# Fitting an antibody Fv to an Acholeplasmataceae iron chaperone

This site on an iron chaperone from Acholeplasmataceae posed a mixed chemical problem: covering aromatic rings and prolines while accommodating the lysine and arginine charges beside them. All structures and binding outcomes here were computed, not measured.

Target: MKMNEAVQDYILKQPEPQQSILLEIERRIGLLFPNATEVLSYGVPAFKGERVFFFYGGFKAHVSVFPPLPLDHPLSESLKRYRNDKGNLLFKIKQPIPYDLIEGVAKALFELYHK

Starting Fv: VH: EVQLVQSGAEVKKPGASVKVSCKASGYTFTWAPNHWVRQAPGQGLEWIGGILPFFGKTFYRRKFQGRVTMTADTSTSTVYMELSSLRSEDTAVYYCARSESPTLTSLYYWGQGTLVTVSS VL: DVQVTQSPSSLSASVGDRVTITCRSSQSLLSAKTESDLSWYLHKPGKAPQLLIYENTKRASGVPDRFSGSGSGTDFTLTISSLQPEDFATYYCQQNPNVEDTFGQGTKVEIK

The two are predicted to dock like this:
């Protein structure tokens, strides 16, 4: 059984627009990391290089990527408007989704966990 | 520095429930999954399940599905494991544990353990 | 489901001996790309388990060089190159697939 099918099942169970947003995240991150494995980790879609580095999932009013970057990372200024008071990244479904920024987060997380 | 401090020992009757707490100190409570592992007398380590507090997602070993509930309280940096319908076989030391990094699966930090005794 | 089994269940050894413990997975971890999820633990009565090896071959912080992990596919080995008095304990492998963790049944290393 392919782990990719479990990720697709997760995404297809999401309501719109979360489903379309998560499919686009999956498509973009998959192109950036063609050698990464897609898995369902703790019930949440993830990309894994030598280790998991990028989670993404749907919520009632937003989608999120996880884990967040450290607050002192250079991208933190660009991410500031998407952080909640605990530092987690929330992308509201009624606002434009910054896919290029999300790709930047994925690249940064890959470097952080695979140095 | 991450420390995991668990609640004290419990003695229960068969059919009761037990709720064990595990308080984390240190930086990254919401960023890492928390796990529960037990060891019954004379037995090996047995993984029970885990929780990823940010997503509110739990994942339980099949044999505990329906009897275990894991929850997290981010305001107190505490995770809980509740095991219901206790049997004598559930007598064990229960450990909470977590990884060193949110993206590693190995269990680097361990609580001190909580003895749960189920006796008639 | 993926299961892991350890061999031997117990062994007797003297200080200075080379000890090997094997962990066999019911499915290839190389094919599933989960070799990076294999770890080894030491456990003594009355103490919490201690991580020794993570990601198949990497020593955890503070773990002496005499401990090493190796293997691929279905067969994995923990080696203690020269057994020390503090190494008499029970050892566990753990395979953490993306869905469930699985511990081996343990290997008890006793003084001979």
């Amino acid at each position: 059984m392919k782990m990719n099918e479990a990720v697709q099942d997760y995404i297809l169970k999401q309501p719109e627009p979360q489903q379309s947003i998560l499919l686009e995240i999956e498509r973009r991150i998959g192109l950036l990391f063609p050698n990464a494995t897609e898995v369902l980790s703790y019930g949440v879609p993830a990309f894994k290089g030598e280790r998991v580095f990028f989670f993404y999932g749907g919520f009632k009013a937003h989608v999120s990527v996880f884990p967040p970057l450290p607050l002192d990372h250079p991208l933190s200024e660009s991410l500031k408007r998407y952080r909640n008071d605990k530092g987690n990244l929330l992308f509201k479904i009624k606002q434009p989704i910054p896919y290029d920024l999300i790709e930047g987060v994925a690249k940064a997380l890959f470097e952080l966990y695979h140095k | 520095e991450v420390q995991l401090v668990q609640s004290g020992a419990e003695v229960k009757k068969p059919g009761a429930s037990v709720k064990v707490s595990c308080k984390a100190s240190g930086y990254t409570f919401t960023w890492a999954p928390n796990h529960w592992v037990r060891q019954a007398p004379g037995q090996g380590l047995e993984w029970i399940g885990g929780i990823l507090p940010f997503f509110g997602k739990t994942f339980y070993r099949r044999k505990f599905q329906g009897r275990v509930t894991m929850t997290a309280d981010t305001s107190t940096s505490t995770v809980y494991m509740e095991l219901s319908s206790l049997r004598s076989e559930d007598t064990a030391v229960y450990y909470c544990a977590r990884s060193e990094s949110p993206t590693l699966t190995s269990l680097y930090y361990w609580g001190q353990g909580t003895l749960v005794t189920v006796s008639s | 489901d993926v299961q892991v089994t350890q061999s031997p269940s117990s062994l007797s050894a003297s200080v200075g001996d080379r000890v090997t413990i094997t962990c066999r997975s019911s499915q290839s971890l190389l094919s599933a790309k989960t070799e990076s999820d294999l770890s080894w633990y030491l456990h003594k009565p009355g103490k919490a388990p201690q991580l020794l090896i993570y990601e198949n071959t990497k020593r955890a912080s503070g773990v002496p060089d005499r401990f090493s992990g190796s293997g691929s596919g279905t067969d994995f080995t923990l080696t203690i190159s020269s057994l020390q008095p503090e190494d008499f304990a029970t050892y566990y492998c753990q395979q953490n697939p993306n869905v469930e963790d699985t511990f081996g049944q343990g290997t008890k290393v006793e003084i001979k």

Numbering is sequential along each chain, and binder residues are labelled VH or VL.

In the starting model, VH Pro33, His35, Leu52 and Phe59 surrounded target Tyr42, while VH Trp31, Phe54 and Phe55 converged on target Phe66. VL Asp37 and Glu55 formed salt bridges with target Lys48 and Arg51, respectively. Each trial mutated the incumbent, the best design so far, and was judged against it.

## Trial 1: VH S101E + VH T103N + VL D101T

The predicted outcome for VH S101E + VH T103N + VL D101T was a loss. VH Glu101 packed against target Tyr113, which the serine had only grazed, but VH Asn103 gave up the threonine's contacts with target Val52, Pro67 and Tyr113. The pose shifted, and VH Pro102 also left target Pro67. VL position 101 made no lasting contact either way.

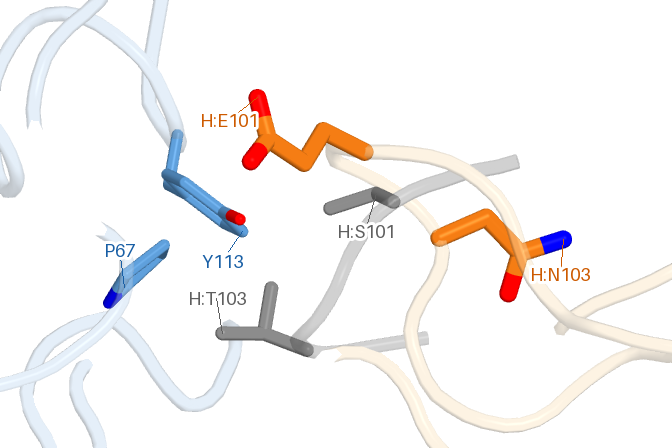
VH T103N and S101E near target Pro67 and Tyr113, with the old binder overlaid on the new pose, old side chains gray, new ones orange and target residues blue. Here and below, any dashes link polar atoms that lie close in one sampled model; only those that persist from model to model count as bonds in the text.

## Trial 2: VH S101R + VL D37S

With VH S101R + VL D37S, predicted binding went down. The variant could not be placed reliably. Removing the acidic partner of target Lys48 while adding a positive charge may have suited this basic surface poorly.

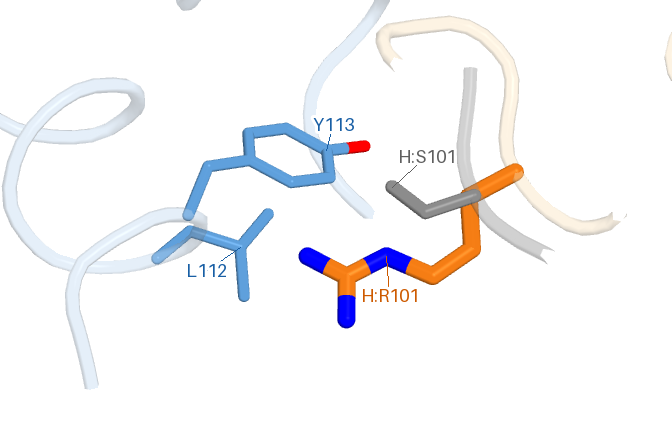
VH S101R with target Leu112 and Tyr113.

## Trial 3: VH P33M + VH P102M + VL D37K

The computed outlook for VH P33M + VH P102M + VL D37K was negative. In a shifted pose, VH Met33 stayed against target Tyr42, and VH Met102 exchanged target Pro67 for Tyr42, Phe55 and Phe66. That aromatic packing apparently did not compensate for other losses, including the salt bridge to target Lys48 broken by the VL charge reversal.

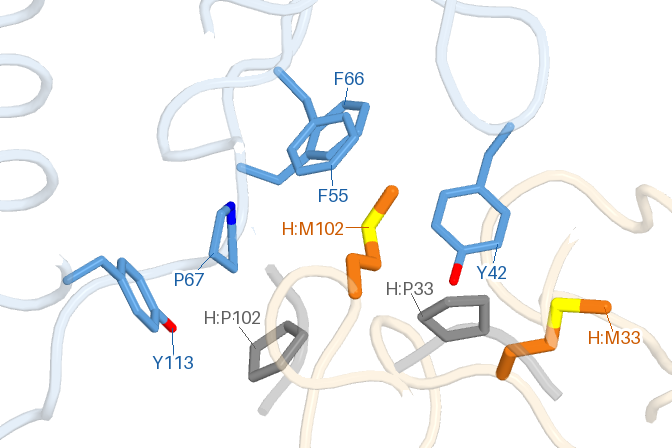
VH P102M and P33M among target Tyr42, Phe55, Phe66, Pro67 and Tyr113.

## Trial 4: VH L104I + VL S36G

The sequence containing VH L104I + VL S36G was predicted to bind more loosely. Isoleucine, branched nearer the backbone, only brushed target Arg51 where leucine had packed. Glycine lost the serine's hydrogen bond to the backbone of target Glu50. A new hydrogen bond from VL Asn98 to target Ser41 seemed insufficient compensation.

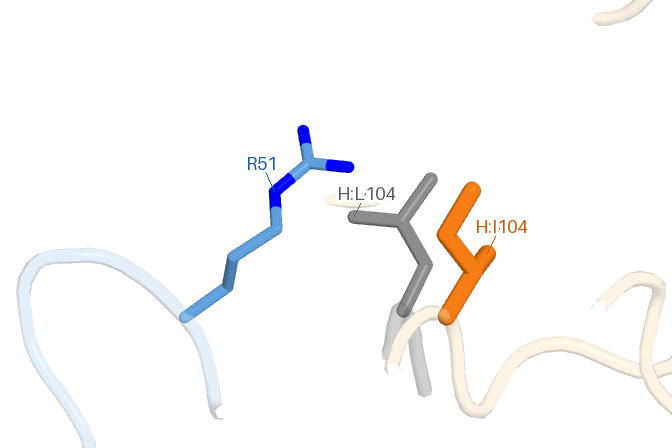
VH L104I beside target Arg51.

## Trial 5: VH T30L + VH P33W + VL N98L

For VH T30L + VH P33W + VL N98L, the prediction was a large loss. No dependable pose emerged. Tryptophan may have crowded target Tyr42 where proline had fitted, although two peripheral polar residues also became leucines.

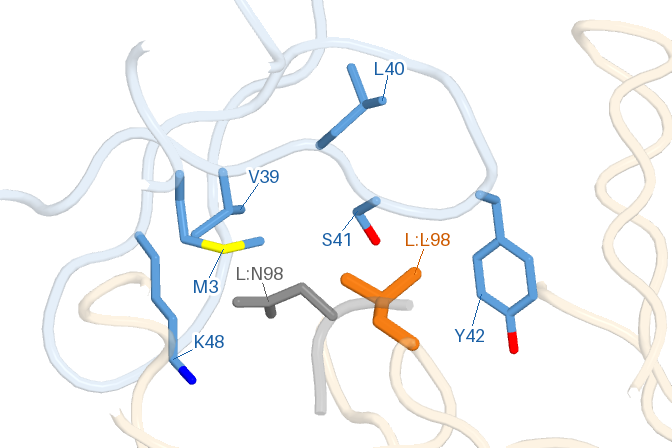
VL N98L, overlaid on the earlier design's pose, near target Val39, Leu40, Ser41 and Tyr42.

## Trial 6: VH T30S + VH S101I + VH P102K

Making VH T30S + VH S101I + VH P102K lowered predicted binding. VH Ile101 settled against target Tyr113, VH Lys102 met target Arg51 instead of Pro67, and VH Ser30 made no stable contact. As the pose moved, VH Thr103 lost target Val52 and Pro67. Trading nonpolar packing for adjacent positive charges was plausibly costly.

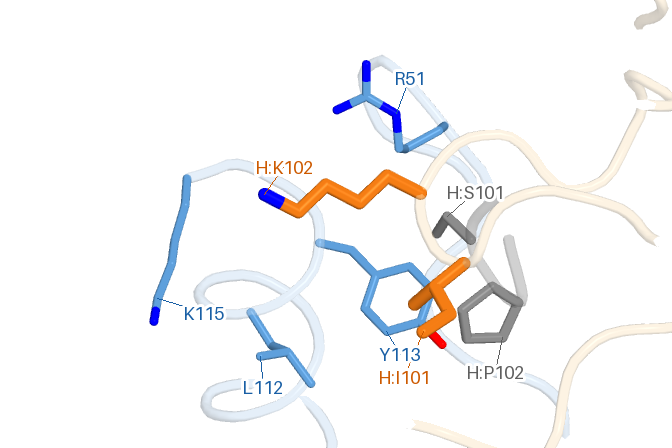
VH P102K and S101I near target Arg51 and Tyr113, with the old binder overlaid on the new pose.

## Trial 7: VH P33G + VH F54Y

The computed outlook for VH P33G + VH F54Y was positive, and this variant became the incumbent. Glycine relinquished most of the proline's contact with target Tyr42. VH Tyr54 left the patch around target Phe59 and Phe66 to lie against target Lys86, its backbone hydrogen-bonding to target Asn88. VH Lys57 gained packing against target Phe59 and a hydrogen bond to the backbone of target Gly58. These polar contacts may explain the gain, but neither mutation was tested alone.

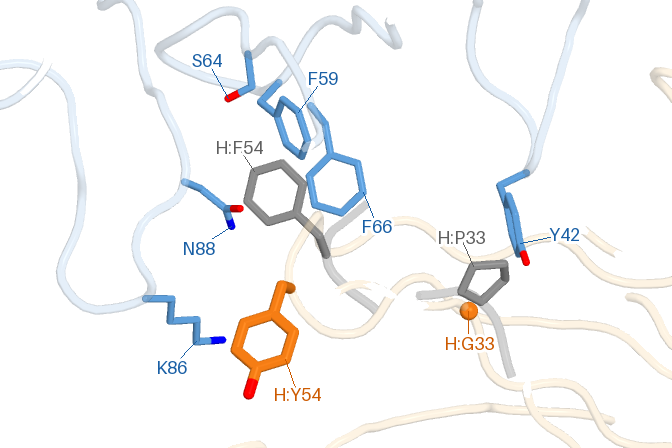
VH F54Y and P33G with target Tyr42, Phe59, Phe66, Lys86 and Asn88.

## Trial 8: VH Y54F + VH P102H + VL E100L

The variant carrying VH Y54F + VH P102H + VL E100L was predicted to bind far more loosely. VH Phe54 returned to target Phe66 and lost the hydrogen bond to target Asn88. VH His102 met target Arg51, abandoning the proline's seat on Phe66 and Pro67. The shifted pose also separated VH His35 from target Tyr42, while VL position 100 remained disengaged.

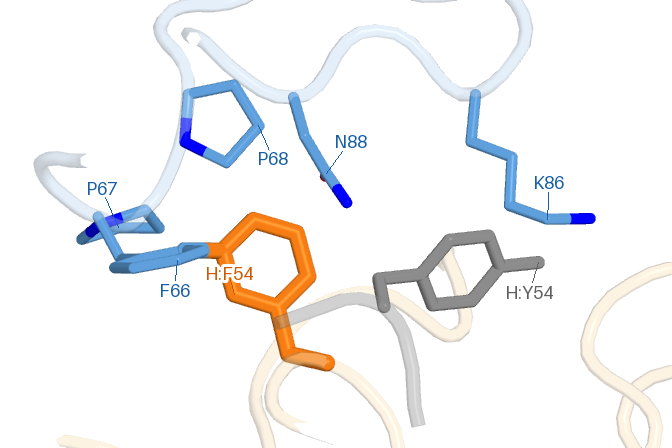
VH Y54F with target Phe66, Pro67, Pro68, Lys86 and Asn88.

## Trial 9: VH W31I + VL K58R

Against the incumbent, VH W31I + VL K58R gave a large predicted loss. The complex could not be modelled confidently. The tryptophan had spanned target Phe66, Pro68 and Gly87, probably too broad a surface for isoleucine, and arginine preserved a positive charge that had sat near target Arg51.

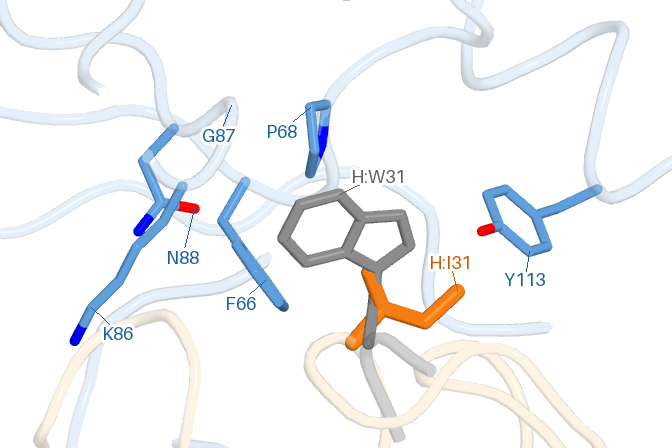
VH W31I, overlaid on the earlier design's pose, near target Phe66, Pro68 and Gly87.

## Trial 10: VH F55L + VL K58D

With VH F55L + VL K58D, predicted binding fell sharply. No reliable pose was found. An acid near target Arg51 looked chemically reasonable, so suspicion fell, without proof, on losing the ring that had lain against target Val44, Phe59, Ser64 and Phe66.

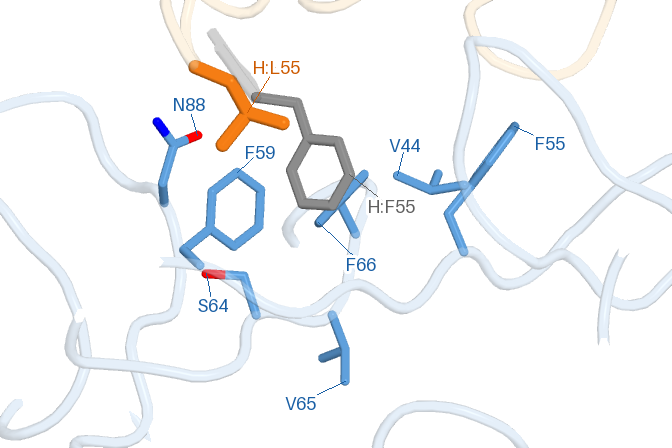
VH F55L among target Val44, Phe55, Phe59, Ser64 and Phe66.

## Trial 11: VH P102S + VL D37S + VL N98Y

The modelled outlook for VH P102S + VL D37S + VL N98Y was strongly negative. The replaced proline had covered target Phe66 and Pro67, the aspartate had paired with target Lys48, and the asparagine had rested on target Val39. The new pose was too uncertain to show which contacts failed.

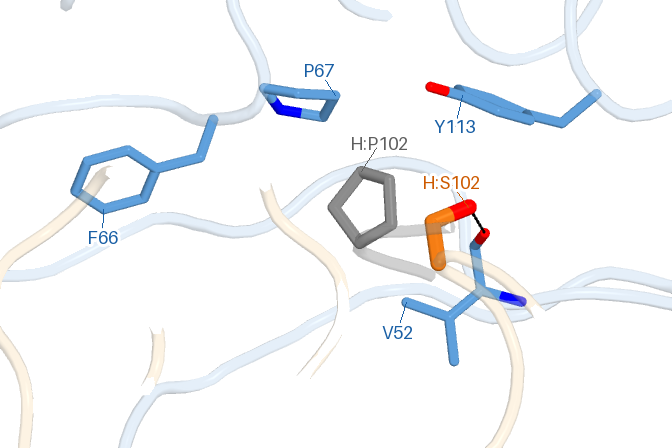
VH P102S with target Val52, Phe66, Pro67 and Tyr113.

## Trial 12: VH P102H + VL N98G

The sequence containing VH P102H + VL N98G was expected to bind less tightly. It adopted a different pose, with histidine again against target Arg51 rather than Phe66 and Pro67, while glycine lost the packing against target Val39. Proline's compact, rigid ring may have helped position the VH loop.

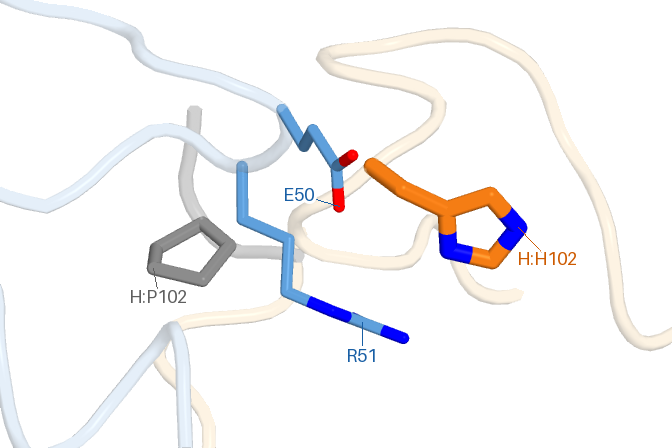
VH P102H near target Glu50 and Arg51, with the old binder overlaid on the new pose.

## Trial 13: VH F55Q + VH G56S

The predicted result of VH F55Q + VH G56S was a large loss. Neither new residue held a contact, VH Trp31 left target Phe66, and VH Lys57 lost target Gly58 and Phe59. Polar glutamine was probably a poor substitute for a ring on this largely hydrophobic patch.

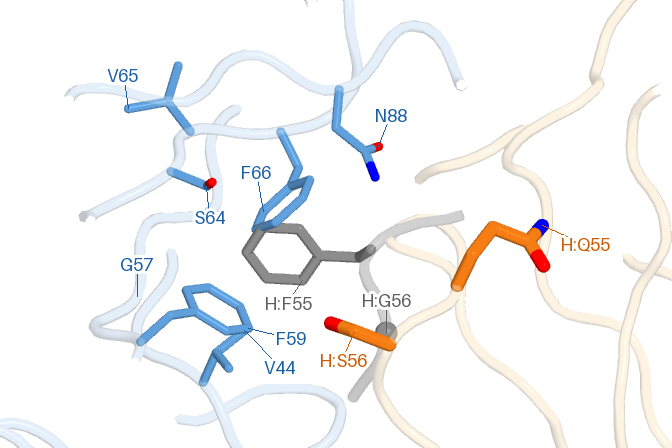
VH F55Q and G56S near target Val44, Gly57, Phe59 and Phe66.

## Trial 14: VH G33M + VL E55N + VL V99I

Introducing VH G33M + VL E55N + VL V99I sent predicted binding steeply down. Methionine restored packing against target Tyr42, but VL Asn55 lost the salt bridge to target Arg51, and VL Ile99 found no steady partner. The missing charge pair may have outweighed the hydrogen bonds gained elsewhere.

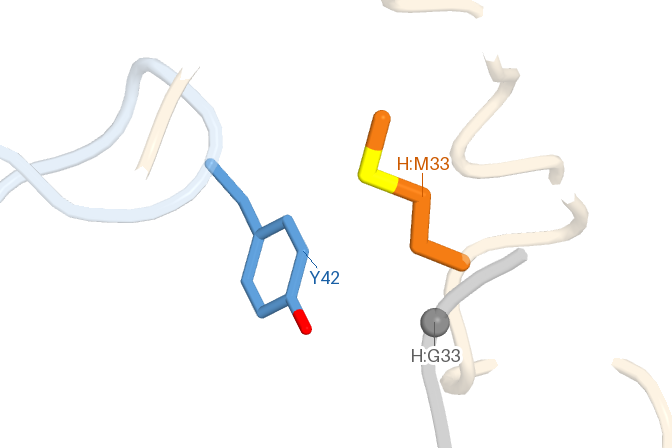
VH G33M beside target Tyr42.

## Trial 15: VH T103N + VL K33E + VL K58T

The computed outlook for VH T103N + VL K33E + VL K58T was positive, and all three mutations entered the incumbent. VL Lys33 had only skimmed target Asn4. In the shifted pose, VL Glu33 packed there, hydrogen-bonded through its backbone to target Asn4 and Leu40, and bonded to the backbone of target Ala6, despite the like charge of target Glu5 nearby.

VL Thr58 removed a likely repulsion with target Arg51. VH Asn103 shed the threonine's packing, as in trial 1, so it may simply have been tolerated.

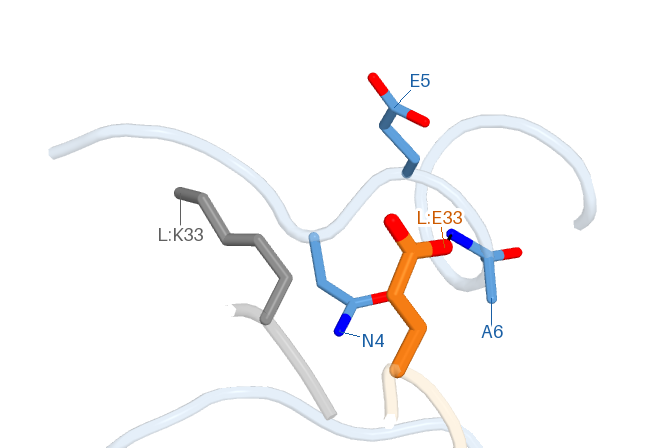
VL K33E near target Asn4, Glu5 and Ala6, with the old binder overlaid on the new pose.

## Trial 16: VH G50Y + VL E35D

The variant with VH G50Y + VL E35D was predicted to bind much more loosely. VH Tyr50 packed against target Tyr42, but VH Phe59 lost target Tyr42 and Gly43, suggesting crowding. The shorter VL Asp35 kept its backbone hydrogen bond with target Leu40 and gained a salt bridge to target Lys48, yet lost the glutamate's contacts with target Val39 and Ser41.

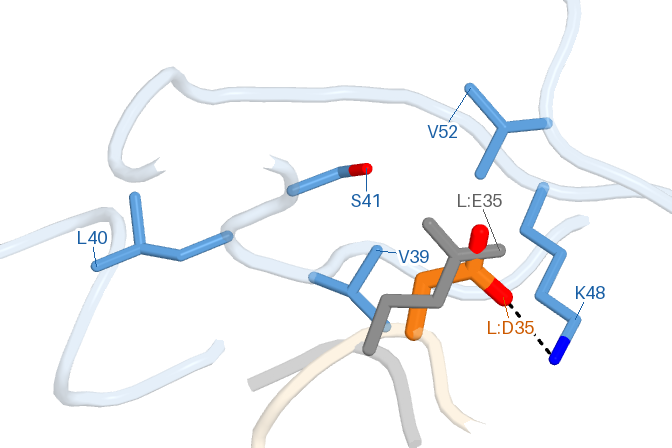
VL E35D with target Val39, Leu40, Ser41, Lys48 and Val52.

## The resulting design: VH P33G + F54Y + T103N and VL K33E + K58T

The best design came from trial 15. It was predicted to bind far better than the starting Fv, although its interface was modelled with only moderate confidence.

Final Fv: VH: EVQLVQSGAEVKKPGASVKVSCKASGYTFTWAGNHWVRQAPGQGLEWIGGILPYFGKTFYRRKFQGRVTMTADTSTSTVYMELSSLRSEDTAVYYCARSESPNLTSLYYWGQGTLVTVSS VL: DVQVTQSPSSLSASVGDRVTITCRSSQSLLSAETESDLSWYLHKPGKAPQLLIYENTTRASGVPDRFSGSGSGTDFTLTISSLQPEDFATYYCQQNPNVEDTFGQGTKVEIK

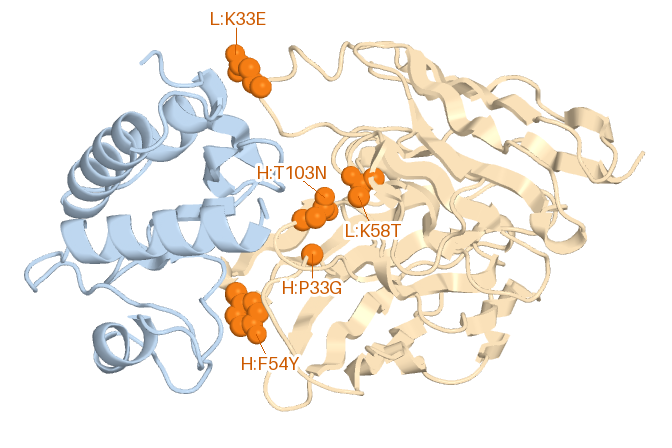
The final complex, with the target pale blue, the binder pale orange and side chains changed from the start as orange spheres.

## What the predictions favored

Because mutations always came in groups, these preferences are inferences. The predictions favored aromatic rings at VH Trp31 and Phe55 over the patch around target Val44 and Phe66, tyrosine at VH 54 beside target Asn88, and proline at VH 102, finally seated on target Arg51, Val52 and Tyr113. Target Tyr42 was enclosed by VH His35, Leu52, Phe59 and Leu104, with glycine preferred at VH 33 and 50.

The favored VL supplied polar contacts: VL Glu33 and Glu35 hydrogen-bonded to the backbone of target Leu40, VL Glu55 paired with target Arg51, and VL 58 was neutral. The predictions argued against adding bulk around target Tyr42, stripping the rings from VH 31 or 55, replacing VH Pro102, or removing the acids at VL 37 and 55, although only the latter retained its salt bridge in the final model.